# Nanobody edits against a Streptomyces septum formation-related domain-containing protein

Target sequence: MPYTFFTAGSCFDHPQLNKSVTKPEARPCEGAHDGEAIGTLLLPDGLTGDSQISKAMRDGCKDPQAAAETRQVGGGPYYGYPIGPSMTFYQQGWRDYTCTLTASNHPGGTRLTGHLK

Starting nanobody, numbered sequentially along the chain: QVQLVESGGGLVQAGGSLRLSCTASGYTDRINTMAWYRQAPGKERELVAAITRGGSTEYADSVKGRFTISRDNTKNTVSLQMDSLKPEDTAVYYCNALVVDLDEKVVFPFWGQGTQVTVSS

The two are predicted to dock like this:
Amino acid sequence: MPYTFFTAGSCFDHPQLNKSVTKPEARPCEGAHDGEAIGTLLLPDGLTGDSQISKAMRDGCKDPQAAAETRQVGGGPYYGYPIGPSMTFYQQGWRDYTCTLTASNHPGGTRLTGHLK
Amino acid sequence: QVQLVESGGGLVQAGGSLRLSCTASGYTDRINTMAWYRQAPGKERELVAAITRGGSTEYADSVKGRFTISRDNTKNTVSLQMDSLKPEDTAVYYCNALVVDLDEKVVFPFWGQGTQVTVSS
């Protein structure tokens, strides 16, 4: 993969939530981390821009996000934060993206430890 | 619906300066964080700098002390002052706005079309 791609159960830090990284980076789940991957999906053909890709990922992750949130008895709030190709890689034919939950929507917020349930 | 338009890219000699600007339009009330990312050929897009609505800033280590992000919430404009430019800074620079939808609990990025910065040695 020419871009960051996590499979379900991978824990990570995100650059918009953690100052120590400039792209999503894998982390040990037993330590503090920003989020966890909850599943993977494929983007549809015919998208023409980075914002269309982001919308398609958000729409596709809606049900996996809801299912994962329902399993978290207590805790939260959790946020959906899909990870996938830029338009550059989409144009080369890449379609794989990752649905995730994060514990925060801003830097300096709540972090996770351990795996999601 | 947020649209982002970047400007200010160009060709510059190493050691020189550029100022990028990005203006957001549409449903801008929900923009939480504005940022600049960059993508060099064959590389993954990476964060350069980010600024929250409240003015808190974040920088990639590679640009600290050389780049300054600033934000005008009245004009919905984010700027990146780039000083002491190096050939390694050559990339397409993208404006980014993170919208937080509290009803759906989604962090949703909007992207500009990008502006090329080329730093010759």
């Amino acid at each position: 993969m020419p871009y960051t791609f996590f499979t379900a159960g991978s824990c990570f830090d995100h650059p918009q939530l953690n100052k120590s990284v400039t792209k999503p980076e894998a982390r040990p789940c037993e330590g503090a981390h920003d989020g966890e991957a909850i599943g993977t999906l494929l983007l549809p053909d015919g998208l023409t821009g980075d914002s269309q890709i982001s919308k398609a990922m958000r729409d596709g992750c809606k049900d996996p996000q809801a299912a994962a949130e329902t399993r978290q008895v207590g805790g939260g709030p959790y946020y959906g934060y899909p990870i996938g190709p830029s338009m550059t890689f989409y144009q080369q034919g890449w379609r794989d993206y990752t649905c995730t939950l994060t514990a925060s929507n801003h830097p300096g917020g709540t972090r996770l430890t351990g795996h999601l349930k | 619906q947020v649209q982002l338009v970047e400007s200010g890219g160009g060709l510059v000699q190493a050691g020189g300066s550029l100022r990028l600007s990005c203006t957001a339009s549409g449903y801008t009330d929900r923009i939480n964080t504005m940022a600049w990312y960059r993508q060099a050929p064959g590389k993954e897009r990476e964060l350069v700098a980010a600024i929250t609505r409240g003015g808190s800033t974040e920088y990639a280590d590679s640009v600290k002390g050389r780049f300054t992000i600033s934000r005008d919430n009245t004009k919905n404009t984010v700027s990146l002052q780039m000083d002491s430019l190096k050939p390694e800074d050559t990339a397409v620079y993208y404006c980014n706005a993170l919208v937080v939808d509290l009803d759906e609990k989604v962090v949703f990025p909007f992207w500009g079309q990008g502006t090329q910065v080329t730093v010759s040695s």

All structures and binding outcomes here are computed predictions, with no measured affinities behind them.

## A35→L + E58→W + K105→T

In the binder, A35 (CDR1) grazes target Q16, E58 (CDR2) rests against target K19, and the backbone of K105 (CDR3) hydrogen-bonds to target Q65 and G80. With these edits, predicted affinity falls sharply. The mutant has no reliable placement on the target, and the three effects cannot be separated.

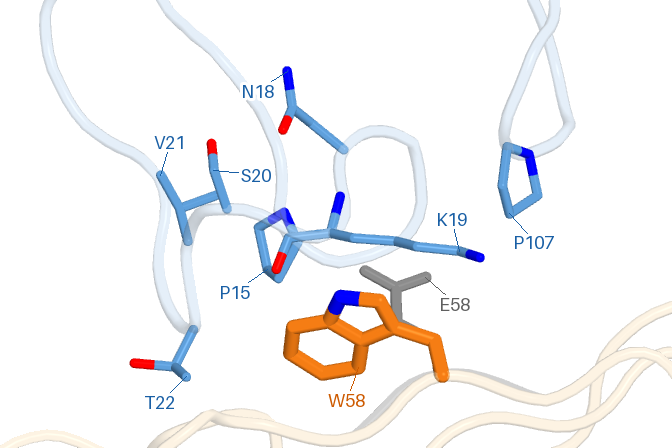
Binder E58→W near target P15, K19 and T22, with the old side chain gray, the new one orange and target residues blue. Dashes in these pictures mark polar contacts in a single prediction; the discussion ignores those that don't recur across predictions.

## E58→D + K105→G + P109→E

Binder E58 meets target K19, K105 bonds to target Q65 and G80, and P109 in CDR3 lies against target S54. Relative to the starting design, the mutant is predicted to be a much poorer binder. Its position is uncertain. Adding glycine and removing proline may loosen CDR3, though neither edit is isolated.

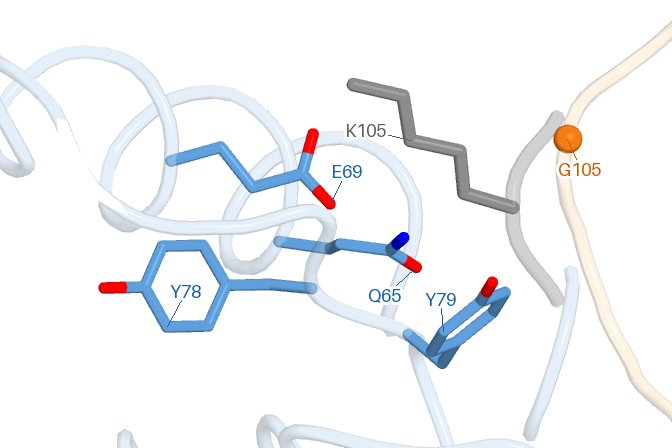
Binder K105→G near target Q65, E69 and Y79.

## K105→T

This edit alone replaces the binder lysine whose backbone holds target Q65 and G80. The modelled complex binds far less tightly than the starting one, with no dependable arrangement. Threonine could in principle make the same backbone bonds, so side-chain length or charge probably matters. This edit could account for the first mutant's result by itself.

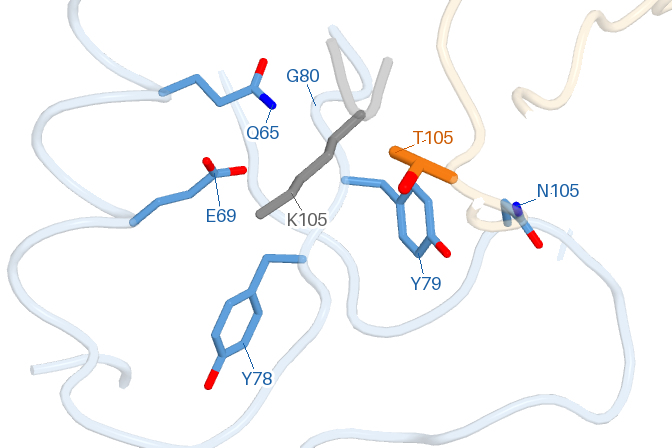
Binder K105→T near target Q65, E69, Y79 and G80.

## A35→N + T52→I + V107→L

Binder A35 brushes target Q16, and T52 in CDR2 brushes target P107. In CDR3, V107 sits against target Y79, Y81 and N105 and pairs backbones with G80. Predicted affinity roughly holds, and the starting design stays the best so far.

The binder docks differently, however. N35 hydrogen-bonds to target S51, I52 has no lasting contact, and L107 meets target D50, I53 and S86 while pairing backbones with G84. The result therefore says little about leucine at the original site.

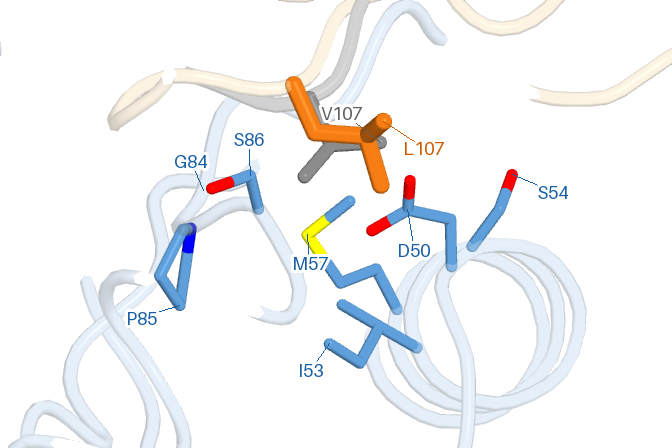
Binder V107→L with target D50, I53, G84 and S86.

## L102→D + K105→G + V107→A

Binder L102 in CDR3 lightly touches target Y79 and N105, while K105 and V107 both pair with the backbone of target G80. These edits are expected to make a much weaker binder than the starting design. No clear docking emerges, perhaps because shrinking both paired residues removes support for that stretch.

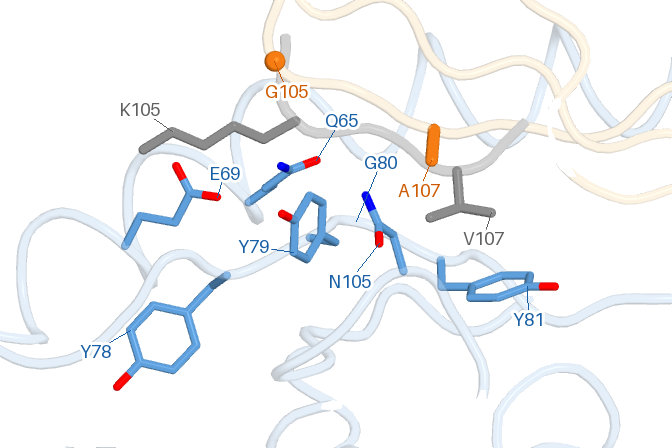
Binder V107→A and K105→G near target Q65, Y79, G80 and Y81.

## P109→E

Binder P109 lies against target S54. The glutamate mutant is predicted to bind far less tightly than the starting design. It docks in another way, with E109 hydrogen-bonding to target H14 and S54 and forming a salt bridge with target R58. These polar contacts apparently cannot replace proline, whose ring may hold the end of CDR3 in shape.

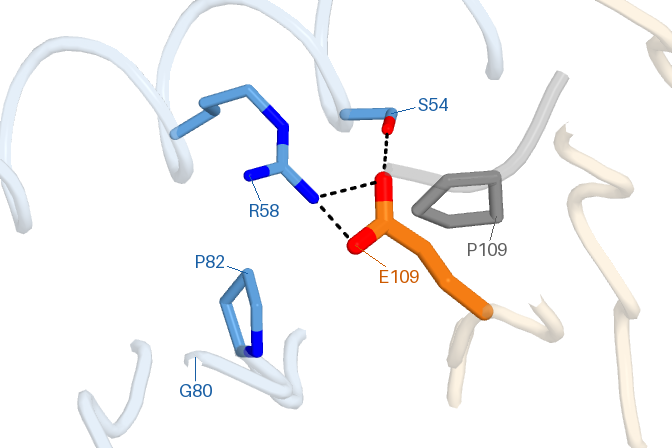
Binder P109→E with target S54 and R58.

## L102→R + D103→R + K105→R

Binder L102 skims target Y79 and N105, D103 has no regular partner, and K105 bonds to target Q65 and G80. With the three arginines, predicted affinity rises, and this mutant becomes the best design so far.

R105 keeps its backbone bonds and adds packing against target Y79, although binder Y37 loses its hydrogen bond to target Q16. Neither R102 nor R103 holds a contact. Arginine's long chain and flat tip suit an aromatic neighbour, but the gain could also reflect the loop's added positive charge.

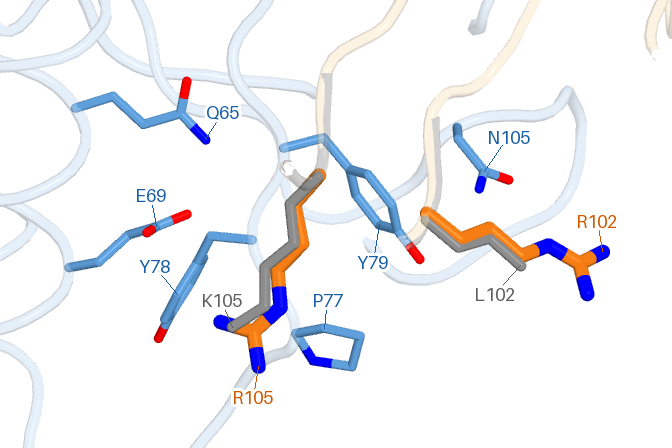
Binder K105→R and L102→R with target Q65, E69, Y79 and N105.

## V100→I + E104→Y + R105→P

In the binder's CDR3, V100 touches target N105, E104 bonds through its backbone to target Q65, and R105 engages target Q65, Y79 and G80. Compared with the best design so far, this mutant is a far poorer binder in the prediction and cannot be placed reliably. Proline lacks an amide hydrogen and may disrupt the backbone pairing, though the other edits could contribute.

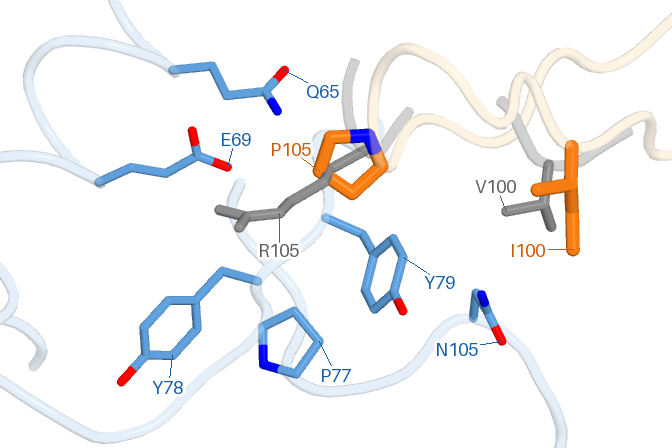
Binder R105→P and V100→I near target Q65, Y79 and N105.

## E58→D

Binder E58 rests against target K19. The computed complex with aspartate binds more tightly than the best design so far, and the edit is carried forward. D58 still touches K19, so the contacts do not explain the gain. A shorter side chain may simply fit better beside the lysine.

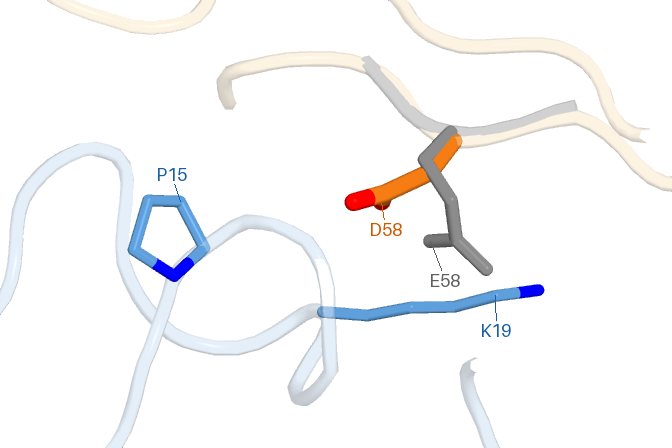
Binder E58→D with target P15 and K19.

## D58→N + V100→I + V107→M

Binder D58 touches target K19, V100 touches target N105, and V107 contacts target Y79, G80, Y81 and N105. Predicted affinity rises with these edits, making this the best design so far.

N58 and I100 keep the same partners, and M107 keeps all but Y79. Binder Y37 regains its bond to target Q16, while binder N32 loses one to target N105. Larger hydrophobic side chains may fill the space around that asparagine better, but no single edit can be credited.

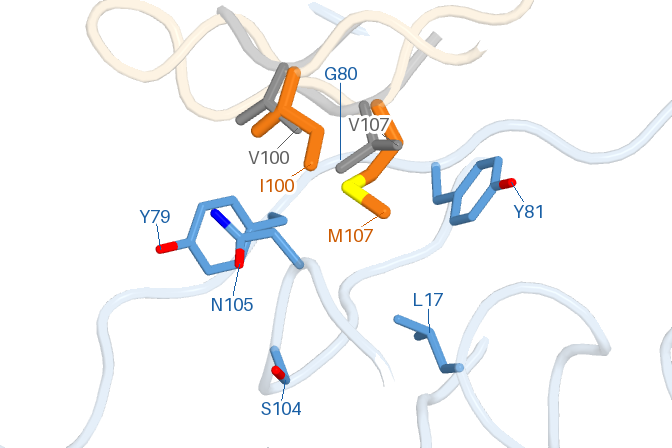
Binder V107→M and V100→I with target Y79, G80, Y81 and N105.

## R105→G

Besides its contacts with target Q65, Y79 and G80, binder R105 now forms a salt bridge with target E69. Relative to the best design so far, glycine is predicted to make a much poorer binder, with no trustworthy docking. As with threonine, the likely cost is losing a long, basic side chain beside Y79 and E69.

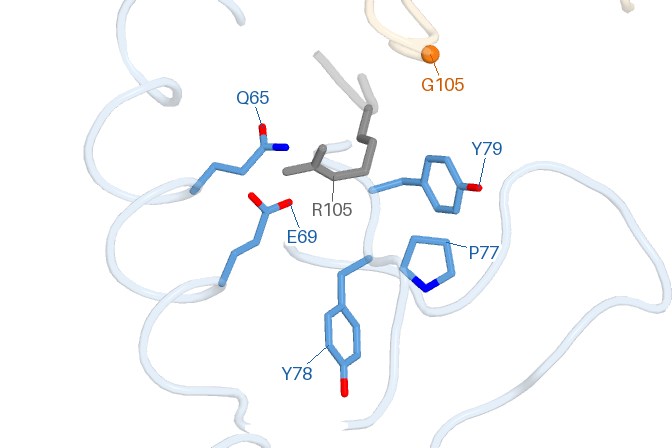
Binder R105→G near target Q65, E69 and Y79.

## L98→F

Binder L98 in CDR3 sits against target Q16. The mutant's modelled complex binds far less tightly than the best design so far. F98 instead meets target F5, T7 and T40, and binder R45, T57 and F108 lose contacts with target S86, K19 and S54, respectively. The ring is probably too bulky for the original site and displaces the binder.

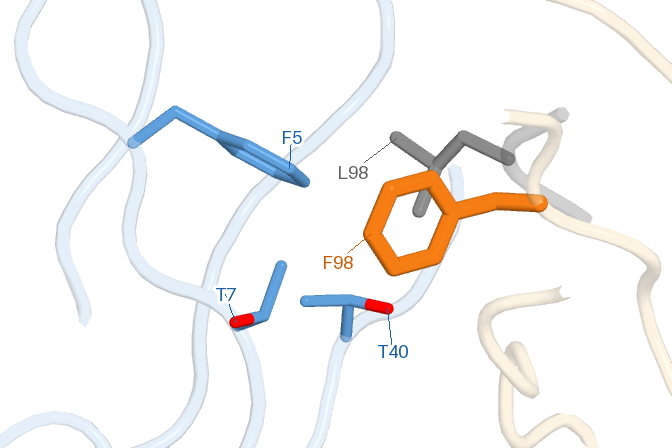
Binder L98→F with target F5, T7 and T40.

## R105→G + M107→A + P109→E

Binder R105 and M107 pair with target G80 and lie against target Y79 and Y81, respectively, while P109 touches and hydrogen-bonds to target S54. Predicted affinity drops steeply from the best design so far.

The binder shifts: G105 pairs with target S86, A107 pairs with target G84, and E109 bonds to target S54 and R58. The edits at 105 and 109 were each very unfavorable alone, so alanine's share is unknown.

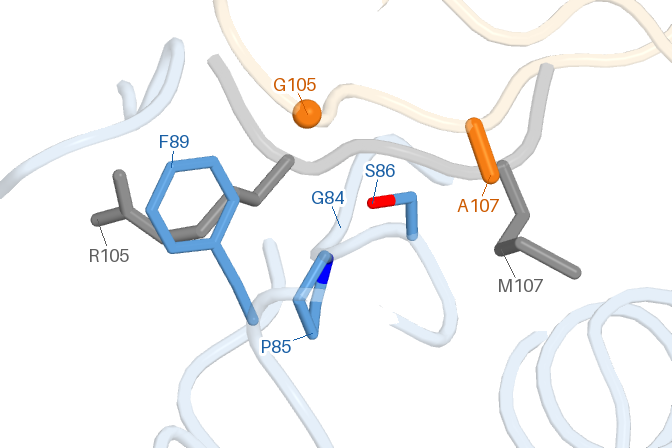
Binder M107→A and R105→G with target G84, P85 and S86.

## F110→N

Binder F110 in CDR3 makes only glancing contact with target S51. Asparagine is expected to make a poorer binder than the best design so far. N110 also grazes S51, but binder Y37, R45 and F108 lose contacts with target Q16, S86 and S54, respectively. Binder T52 and V106 gain contacts with target P107 and G80. The phenylalanine may support the loop from within the nanobody.

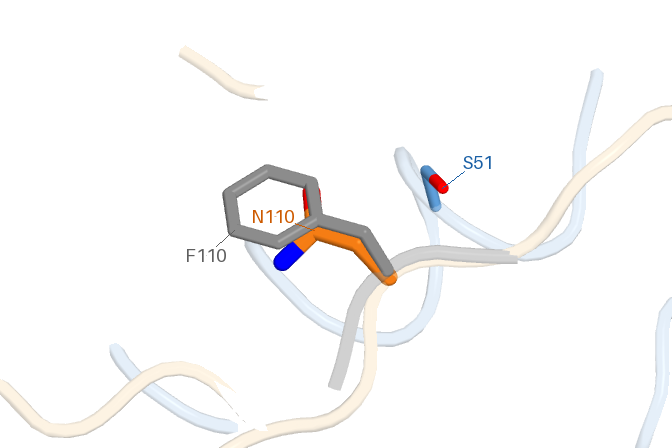
Binder F110→N with target S51.

## N96→Q + M107→Q + F108→Y

In the binder's CDR3, N96 hydrogen-bonds to target Q16, M107 contacts target G80, Y81 and N105, and F108 lies along target helix residues S54, K55 and R58. This mutant is predicted to bind much less tightly than the best design so far, and its placement is unresolved. Added polarity at two packing positions may be responsible, as may the longer side chain at 96.

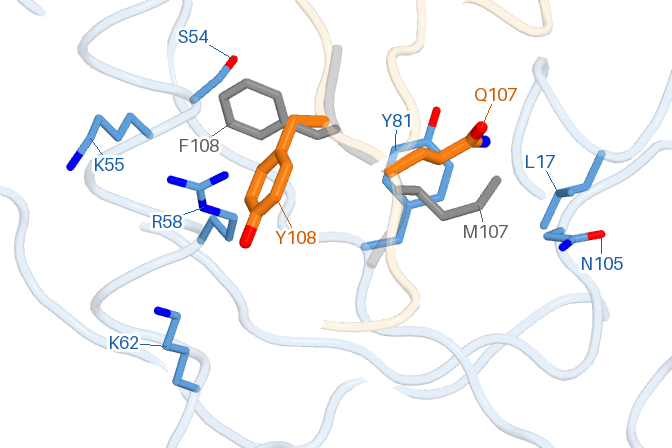
Binder M107→Q and F108→Y near target S54, K55, R58 and Y81.

## P109→Q

Binder P109 rests on target S54 and bonds to it through its backbone. With glutamine, predicted affinity falls far below the best design so far, and no convincing complex forms. Since neutral glutamine and charged glutamate both fare badly, losing the proline ring is a likelier cause than charge.

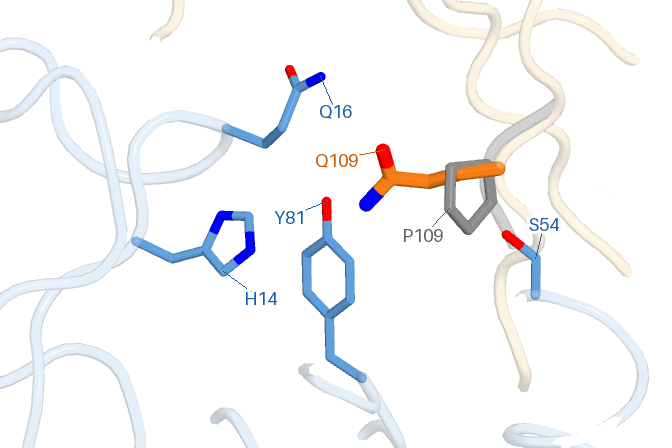
Binder P109→Q near target Q16, S54 and Y81.

## The resulting design

The best design overall carries E58→N + V100→I + L102→R + D103→R + K105→R + V107→M. It is predicted to bind far better than the starting nanobody, with a confidently modelled interface.

Final sequence: QVQLVESGGGLVQAGGSLRLSCTASGYTDRINTMAWYRQAPGKERELVAAITRGGSTNYADSVKGRFTISRDNTKNTVSLQMDSLKPEDTAVYYCNALVIDRRERVMFPFWGQGTQVTVSS

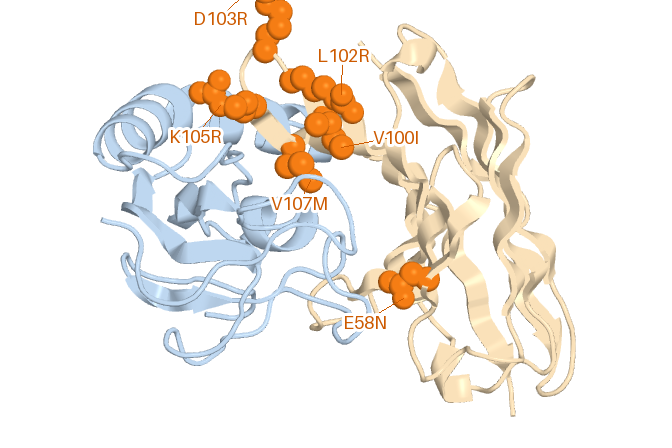
The whole final complex, with the target pale blue, the binder pale orange and side chains that differ from the start as orange spheres.

## What this target wants from a binder

The predictions favor a CDR3 that pairs backbones with target G80 through binder positions 105 and 107. Position 105 suits a long, basic side chain, with arginine reaching target Y79 and E69. Hydrophobic residues at 100 and 107 cover target N105 and Y81, while binder V106, F108 and P109 line the target helix from S54 to R58. Leucine suits 98 beside target Q16, and phenylalanine appears to help indirectly at 110. At binder 58, short aspartate or asparagine fits beside target K19.

The unedited framework also contributes in the model. Binder Y37 bonds to target Q16, E44 and R45 form salt bridges with target K23 and D50, and L47 and W111 rest against target T22 and D50.

The predictions argue against threonine or glycine at binder 105, phenylalanine at 98, glutamate or glutamine at 109, and asparagine at 110. Substitutions tested only in combination remain uncertain individually.